# A nanobody against a HicB-like antitoxin, one mutant at a time

The target, a bacterial HicB-like antitoxin domain-containing protein: MNENYIYPIKIKKEEGVFLITFPDFPEQMTEAEEESGVIRSAQEVLALCIIENEEQGIENPEPSMESALELEKGEKIVYVHVWMPYFRTITKEIYVKKTLTIPQRLDLLAKEKNINFSAVLVNGLKQELGLIDVQQQALDLARELRQELERFRTVREAFEKDRNTD

The starting nanobody (VHH): QVQLVESGGGLVQAGGTLKLSCAASGSISIFTAMAWYRQAPGKQRELVASISILDSTDYADSVKGRFTISKDNAENTLYLRMNSLKPEDTAVYYCKARATYRGRSYAYWGQGTQVTVSS

The two are predicted to dock like this:
Amino acid sequence: MNENYIYPIKIKKEEGVFLITFPDFPEQMTEAEEESGVIRSAQEVLALCIIENEEQGIENPEPSMESALELEKGEKIVYVHVWMPYFRTITKEIYVKKTLTIPQRLDLLAKEKNINFSAVLVNGLKQELGLIDVQQQALDLARELRQELERFRTVREAFEKDRNTD
Amino acid sequence: QVQLVESGGGLVQAGGTLKLSCAASGSISIFTAMAWYRQAPGKQRELVASISILDSTDYADSVKGRFTISKDNAENTLYLRMNSLKPEDTAVYYCKARATYRGRSYAYWGQGTQVTVSS
Repeated sequence: MNENYIYPIKIKKEEGVFLITFPDFPEQMTEAEEESGVIRSAQEVLALCIIENEEQGIENPEPSMESALELEKGEKIVYVHVWMPYFRTITKEIYVKKTLTIPQRLDLLAKEKNINFSAVLVNGLKQELGLIDVQQQALDLARELRQELERFRTVREAFEKDRNTD
Repeated sequence: QVQLVESGGGLVQAGGTLKLSCAASGSISIFTAMAWYRQAPGKQRELVASISILDSTDYADSVKGRFTISKDNAENTLYLRMNSLKPEDTAVYYCKARATYRGRSYAYWGQGTQVTVSS
């Protein structure tokens, strides 16, 4: 498995959006609603193409050279780097069914509030595993602090007296 | 062909919440790009929120923190949850999606759903 790929993309602004085509994956096209999203949208499509080829045992193409590309009016070429370890991680979020038992009281309360059980479980697991991309260092630190406080509380509560808990 | 049908619009008081849905029908594999746009009377259509194929999201500054875009790939459905609605959010809301059909990529637009926020 190669970890790094670089491919050209063609960009054309049309009807208020940025159309993105892929010379080395010519059946693919996407768009970004604003210029700031072009690279990310392109990286995602390239990553999916690369993963599909790997799964099918097909070799990924050599990137086209700029001199071999023909541009239509208004098209620009940009070379896009794709770091595959990141994209393999986020595309492997294949959902599996898990049969779980929870207290009926929590089930009823969660249903009353229209809580998405799967979303809560996934977010809870990401927090416990330290896999939330946004502010991950802050979340890891907050988790450590909560664990220390919870250990302190648990020790104190166990020492003082058992309580009715549901 | 692919058809996009919005639902969930209506009249709501300022500060209220609405959830818009955009259901896709037809023979498609996957949307490569999806977005919500809106158009108030006498104004140009403007981007509200977009979501990439791998769930990267972007929002217009006027809706950040109040609106949430999401999708369900298994149901080919795009959502917009709108909290803390303001009268200036009053508009027709349109979903847009780019998808491949028979080896070609097309942009599709829904017919729109009216959202009216009373003061």

Residues are numbered sequentially along each chain, not by an antibody scheme. One side of the site runs from target Met29 to Glu34, through a strand. Binder Thr32 hydrogen bonds to target Met29 and Thr30, binder Lys96 and Arg98 form salt bridges with target Glu31, and binder Tyr37 and Lys96 engage target Glu33. The other side is helical: CDR2 gathers around target Glu44 and Leu48, and binder Leu54 reaches target Phe87, Ile90 and Thr91.

All structures and outcomes here are in silico predictions, with binding judged by a model's interface score and never measured. Each mutant is built on and compared with the reference, the best design so far, which is initially the starting nanobody. Substitutions are always in the binder.

## CDR2 and the target's helices

The first mutant combines Leu54 to Val, Arg98 to Leu and Ser105 to Asp, and is predicted to bind far worse. It has no reliable pose, so only the old contacts offer clues. Valine shortens the side chain that reaches target Phe87 and Ile90, leucine cannot keep the salt bridge to target Glu31, and aspartate puts a charge beside target Met29. Any of these could be responsible.

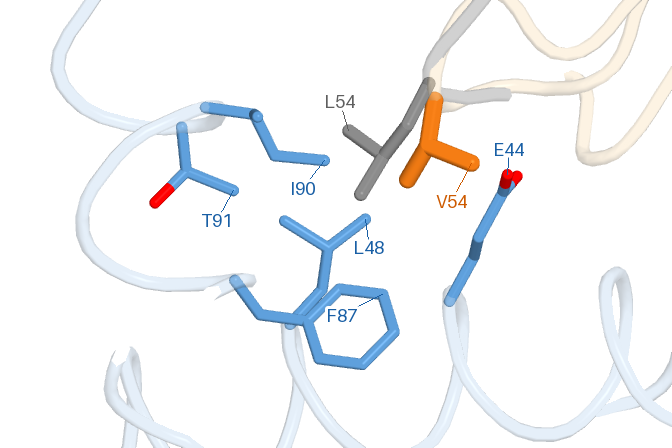
Leu54 to Val on the reference pose near target Leu48, Phe87 and Ile90, with the old side chain gray, the new one orange and target residues blue. Here and below, any dashes link polar atoms that lie close in one sampled model; the text follows the consensus of the predictions, so the two can differ.

Ser56 to Ile with Asp58 to Ala, both in CDR2, underperforms badly in silico. Ser56 only grazes target Arg40 and Glu44, Asp58 has no lasting contact, and the mutant cannot be placed with confidence. The contacts do not explain so large a drop.

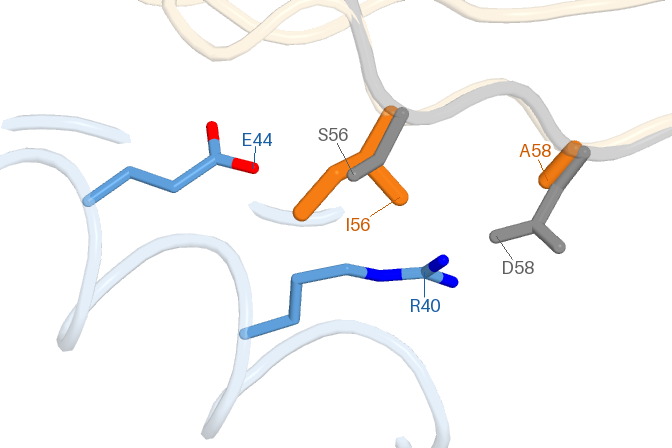
Ser56 to Ile and Asp58 to Ala on the reference pose, with target Arg40 and Glu44.

Ile53 to Tyr is far inferior by the score. The isoleucine rests against target Glu44 and Leu48 while its backbone hydrogen bonds to that glutamate. No dependable pose emerges with tyrosine, whose ring may be too bulky for a position held so close to the helix.

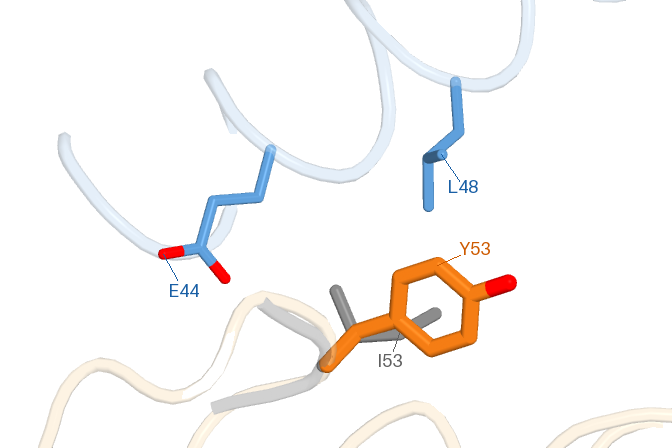
Ile53 to Tyr on the reference pose, beside target Glu44 and Leu48.

Ser56 to Gly is predicted to be strongly deleterious. The serine's faint contact with target Arg40 and Glu44 hardly accounts for this, yet the docking becomes uncertain. Added backbone freedom in CDR2 is one possible cause.

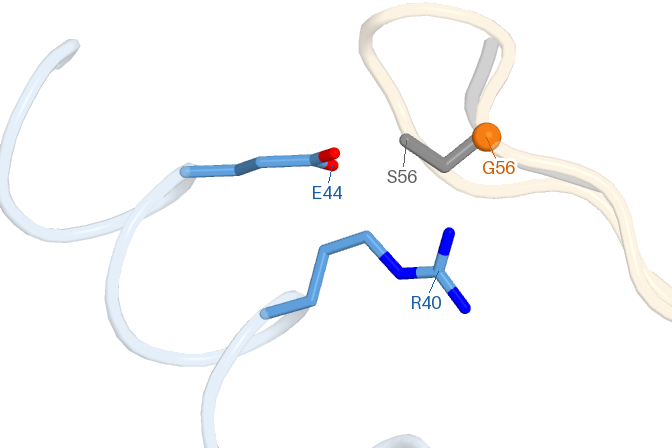
Ser56 to Gly on the reference pose, with target Arg40 and Glu44.

With Ser50 to Lys, at the start of CDR2, the nanobody is predicted to bind much worse. The serine just brushes target Glu33, so a positive charge looks reasonable, but no convincing complex results. There may be too little room for lysine where binder Tyr37, Leu47 and Lys96 already surround that glutamate.

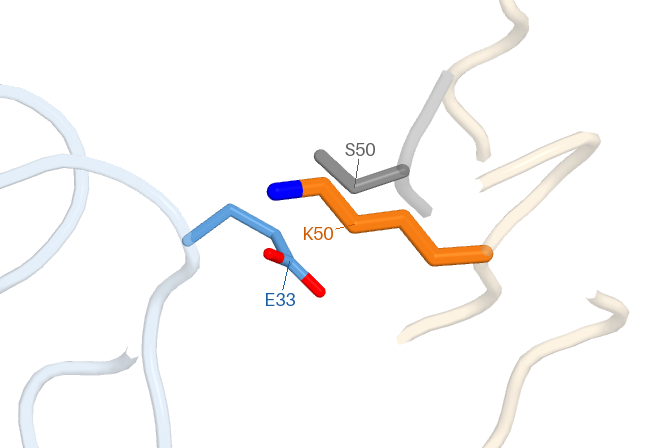
Ser50 to Lys next to target Glu33.

## Across the strand and the Glu44 helix

Pairing Thr32 to Ser in CDR1 with Ala107 to Thr in CDR3 gives a mutant that is far inferior by the score. Thr32 hydrogen bonds to the backbone of target Met29 and lies against target Thr30, whereas Ala107 makes no steady contact. Serine keeps the hydroxyl but lacks a methyl group that may help seat it. Without a trustworthy pose, neither substitution can be singled out.

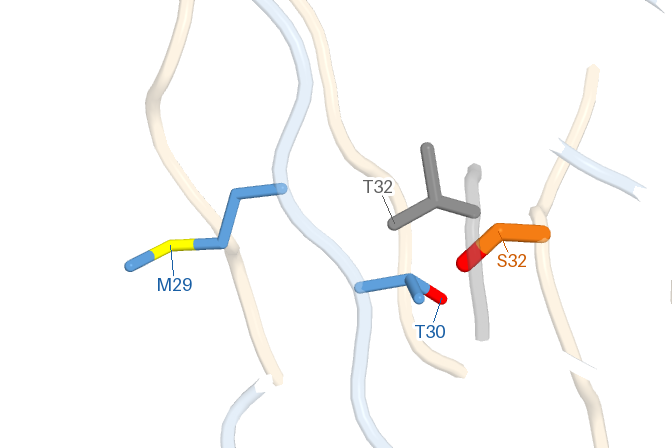
Thr32 to Ser beside target Met29 and Thr30.

Ser52 to Gly with Ser105 to Arg underperforms by a wide margin in silico. Glycine removes the hydroxyl that bonds to target Glu44, and arginine puts a long side chain where a small one meets target Met29. The binding mode is unresolved, so a lost bond and crowding both remain possible.

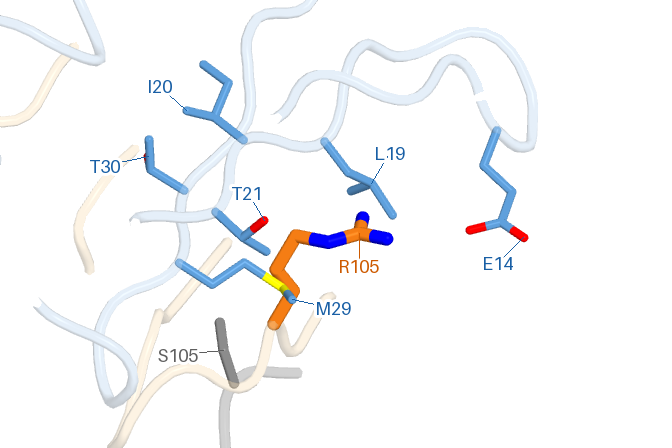
Ser105 to Arg on the reference pose, near target Leu19, Thr21 and Met29.

Together, Ile53 to Leu, Ser56 to Gly and Ala99 to Leu are predicted to be highly deleterious. Again there is no credible pose. Gly56 is costly alone and may be enough to explain this, though Leu53 could also alter the fit against target Glu44 and Leu48. Ala99 in CDR3 has no stable contact to lose.

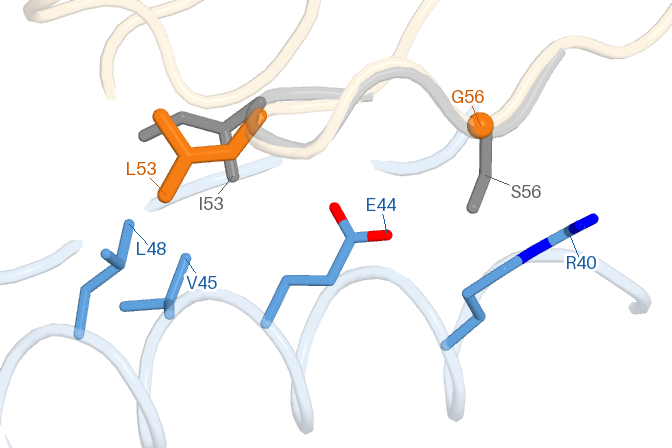
Ile53 to Leu and Ser56 to Gly on the reference pose, with target Arg40, Glu44 and Leu48.

The mutant carrying Ser52 to Thr, Ile53 to Leu and Ser56 to Gly is predicted to bind worse. Thr52 keeps the hydrogen bond to target Glu44 and adds packing there, while Leu53 keeps its backbone bond but no longer lies against target Glu44 or Leu48. The nanobody shifts, gaining hydrogen bonds to target Ser36 and Arg40. In exchange, binder Thr32 loses its bonds to target Met29 and Thr30, and binder Leu54 leaves target Phe87. Changes in CDR2 can thus cost contacts in CDR1.

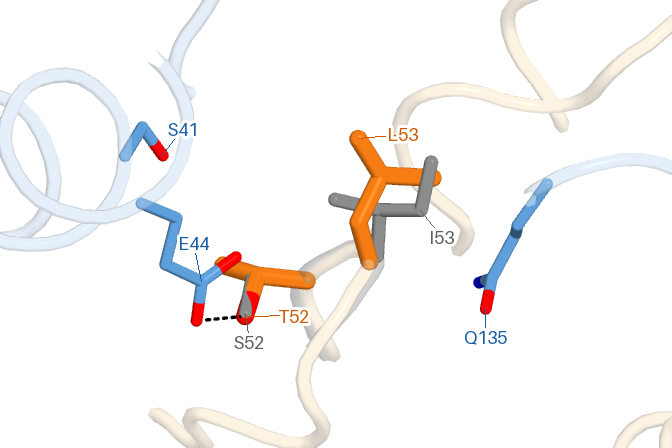
Ile53 to Leu and Ser52 to Thr near target Ser41 and Glu44, with the old binder laid onto the new pose.

Thr32 to Phe, Asp58 to Asn and Arg98 to Glu make a design far inferior by the score. It cannot be docked reliably. Phenylalanine has no hydroxyl for the backbone of target Met29, and Glu98 would face target Glu31 with a like charge in place of a salt bridge. Both seem likelier causes than position 58, which has no steady contact in the reference.

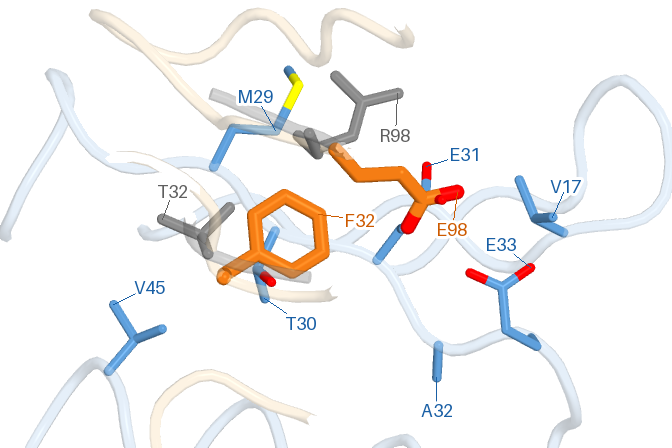
Thr32 to Phe and Arg98 to Glu on the reference pose, with target Met29, Thr30 and Glu31.

Ser52 to Tyr with Ala107 to Pro outperforms the starting nanobody in silico and becomes the reference. Position 52 trades its hydrogen bond to target Glu44 for packing against target Ala32, Gly37 and Ser41, small residues that plausibly leave room for a ring. As the pose adjusts, binder Thr32 and Ile53 reach target Val45 and the backbone of binder Ser56 bonds to target Glu44, although binder Leu54 leaves target Leu48. Pro107, like the alanine, makes no steady contact. Tyrosine is therefore the likelier contributor, but proline could act through the shape of CDR3.

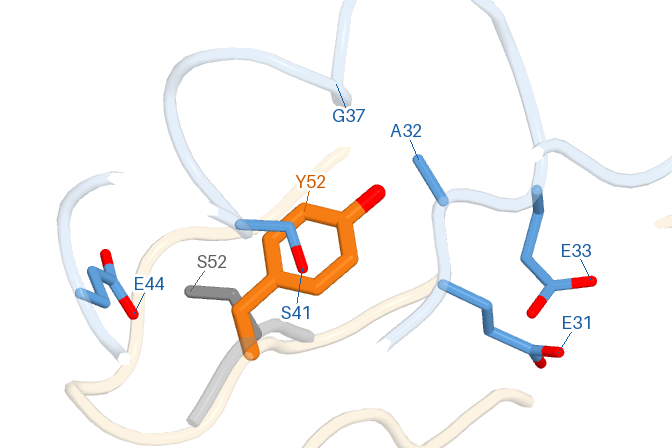
Ser52 to Tyr near target Ala32, Gly37 and Ser41, with the old binder laid onto the new pose.

On that background, Tyr52 to Leu with Thr57 to Tyr is predicted to be deleterious. Leucine sits against target Arg40, Ser41 and Glu44, giving up target Ala32 and Gly37. Position 57 loses its backbone bond to target Arg40 and only skims target Asp133. In the shifted pose, binder Asp58 also loses a salt bridge with target Arg40 and approaches the like-charged target Glu34, so both packing and electrostatics may suffer. Tyr52 and Thr57 stay.

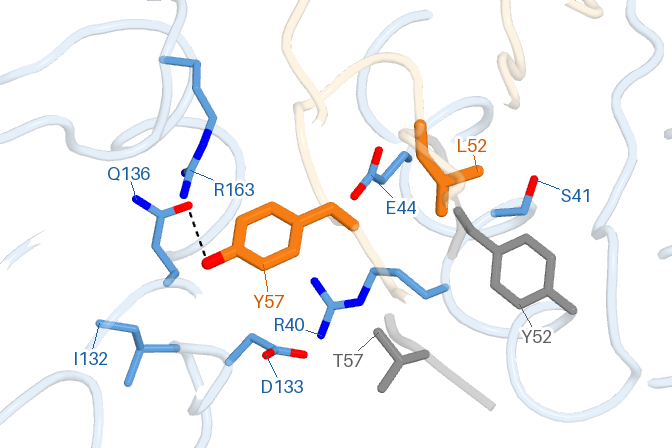
Tyr52 to Leu and Thr57 to Tyr, with target Arg40, Ser41, Glu44 and Asp133.

## CDR3 and the neighbouring loops

Ala33 to Leu with Arg98 to Glu is predicted to bind far worse. Both original residues touch target Glu31, the arginine through a salt bridge, and the mutant has no well-defined pose. As in the earlier Glu98 mutant, charge repulsion is a reasonable inference, though the bulkier Leu33 may contribute.

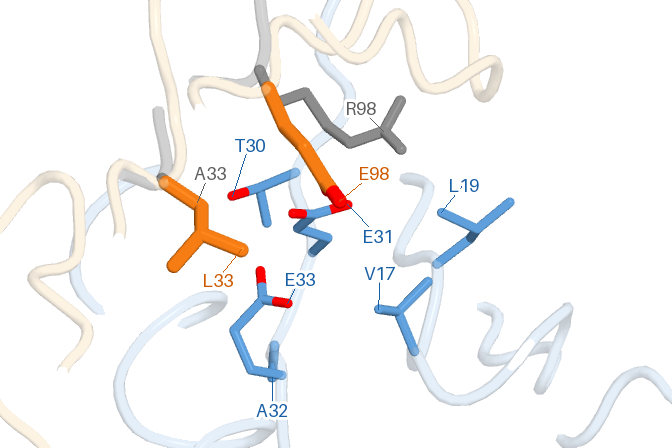
Arg98 to Glu and Ala33 to Leu on the reference pose, around target Thr30, Glu31 and Glu33.

Thr100 to Arg in CDR3 is superior by the score and is carried into the reference. The threonine has no consistent partner. Arginine forms a salt bridge with target Glu52, hydrogen bonds to target Gln28 and lies along target Gln28 and Leu48, making use of both its length and its charge. With a shift in pose, the backbones of binder Arg100 and Arg102 pair with those of target Met29 and Glu27, respectively. These gains apparently outweigh the loss of some contacts with target Thr30 and Val45, and here the credit belongs to a single substitution.

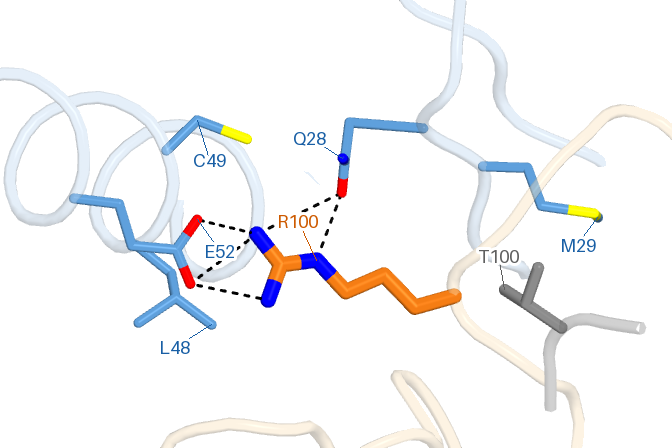
Thr100 to Arg among target Gln28, Met29, Leu48 and Glu52, with the old binder laid onto the new pose.

The combination of Leu54 to Ile, Tyr59 to Phe and Tyr101 to Phe underperforms severely in silico. Ile54 keeps most of the leucine's contacts, exchanging target Thr91 for target Leu48. Position 59 stays off the target, and position 101 loses its light touch on target Glu27 and Met29. The damage may lie in the accompanying shift, which breaks the hydrogen bonds from binder Thr32 to target Met29 and Thr30, and from binder Arg100 to target Met29. Even conservative substitutions can move the whole interface.

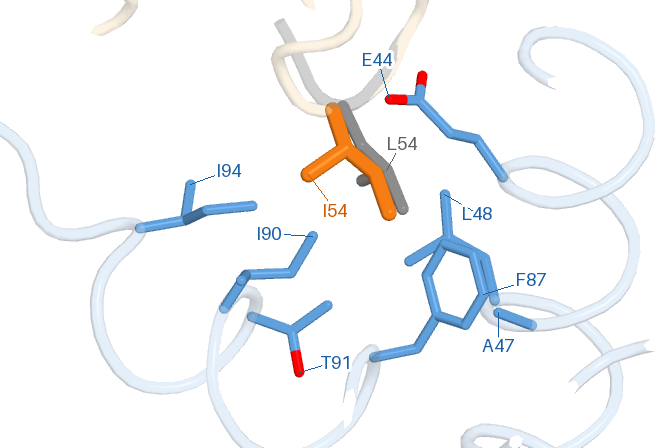
Leu54 to Ile among target Glu44, Leu48, Phe87, Ile90 and Thr91.

Ser56 to Arg is predicted to bind much worse. Locally it looks attractive: the serine's hydrogen bonds to target Glu44 give way to a salt bridge, along with a hydrogen bond to target Ser41 and packing against target Arg40. However, the nanobody moves, and despite some new packing elsewhere, binder Ala35, Leu47 and Tyr52 lose contact with target Glu33, Glu34 and Gly37, respectively. Accommodating the arginine may cost more than it returns in this background.

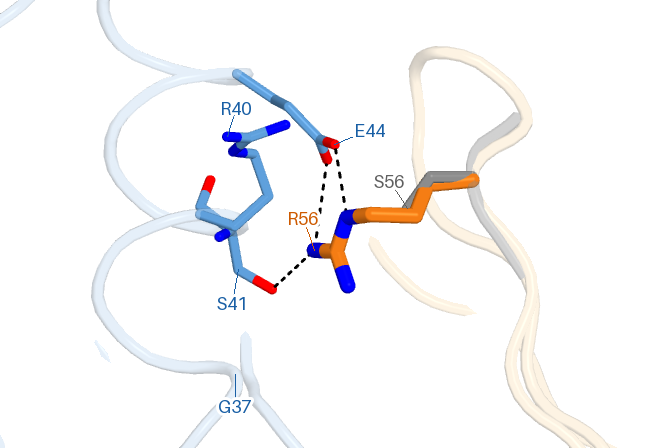
Ser56 to Arg near target Arg40, Ser41 and Glu44, with the old binder laid onto the new pose.

Ala33 to Arg, Ser56 to Arg and Gly103 to Leu are jointly predicted to be beneficial, and all three enter the reference. Where alanine simply touches target Glu31, Arg33 in CDR1 forms salt bridges with both target Glu31 and Glu33. Arg56 again engages target Ser41 and Glu44, although it sits close to the like charge of target Arg40, and Leu103 only grazes target Gly130. The pose moves, bringing binder Tyr101 onto target Gln28 and costing binder Thr32 its bond to target Met29. Since Arg56 alone is unfavorable, the rescue comes from one or both of its companions, and the contacts point to Arg33.

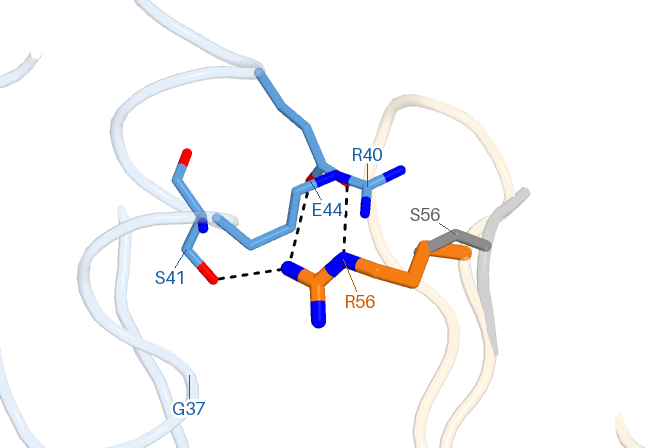
Ser56 to Arg with target Gly37, Arg40, Ser41 and Glu44, the old binder overlaid on this mutant's pose.

With Thr32 to Arg, Arg98 to Val and Tyr101 to Leu, the design is far inferior by the score. Arg32 hydrogen bonds to target Gln28 instead of target Thr30. Val98 still touches target Met29 and Glu31 but cannot form the salt bridge, and Leu101 meets target Glu27 in place of target Gln28 and Leu131. In the altered pose, binder Arg100 also loses its hydrogen bond to target Gln28. The lost polar contacts are a plausible cause, but the substitutions cannot be separated.

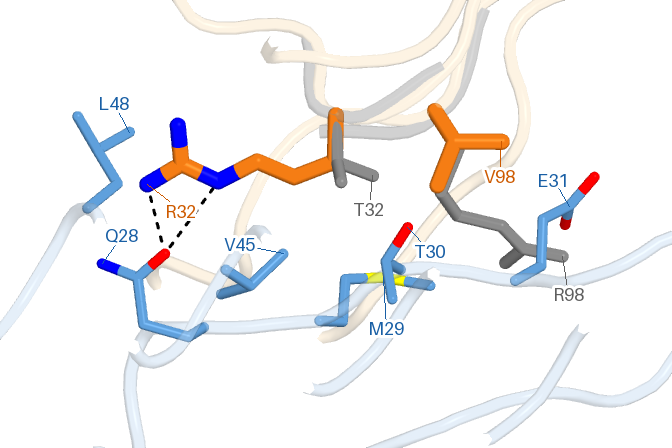
Thr32 to Arg and Arg98 to Val near target Gln28, Thr30 and Glu31, with the old binder laid onto the new pose.

## The whole interface

The best design carries Ala33 to Arg, Ser52 to Tyr, Ser56 to Arg, Thr100 to Arg, Gly103 to Leu and Ala107 to Pro. It is predicted to bind far better than the starting nanobody, with a confidently modelled interface.

Its sequence: QVQLVESGGGLVQAGGTLKLSCAASGSISIFTRMAWYRQAPGKQRELVASIYILDRTDYADSVKGRFTISKDNAENTLYLRMNSLKPEDTAVYYCKARARYRLRSYPYWGQGTQVTVSS

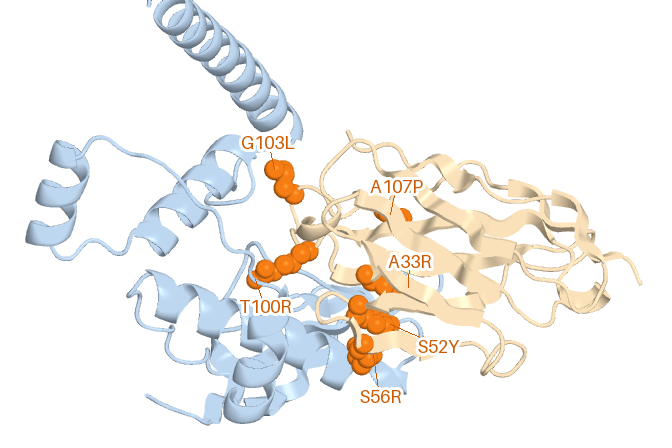
The final complex, with the target pale blue, the binder pale orange and side chains that differ from the start as orange spheres.

The predictions favor long, positively charged side chains placed to meet the target's glutamates. Binder Arg100, facing target Glu52 and Gln28, has the clearest support. Binder Arg33, Lys96 and Arg98 serve the target Glu31 and Glu33 pair, helped by a hydrogen bond from framework Tyr37. Every mutant that replaces Arg98 is predicted to bind far worse, although each carries other substitutions. Positive charge needs the right setting, since Lys50 and Arg56 are each strongly disfavored when introduced alone.

Against the helices, the predictions favor keeping the aliphatic Ile53 and Leu54, the first on target Leu48 and the second extending to target Phe87, Ile90, Thr91 and Ile94. An aromatic residue at binder position 52 is favored as Tyr52 alongside Pro107, though it is not among the final design's main contacts. Against the strand, they favor a small, hydrogen-bonding threonine at binder position 32, with CDR3 lying along target Glu27 to Met29.

The changes to avoid, on these predictions, are a bulky ring at binder position 53, glycine at 56, an acid at 98, and any substitution whose local gains pull the rest of the nanobody away from its contacts along target Met29 to Glu34.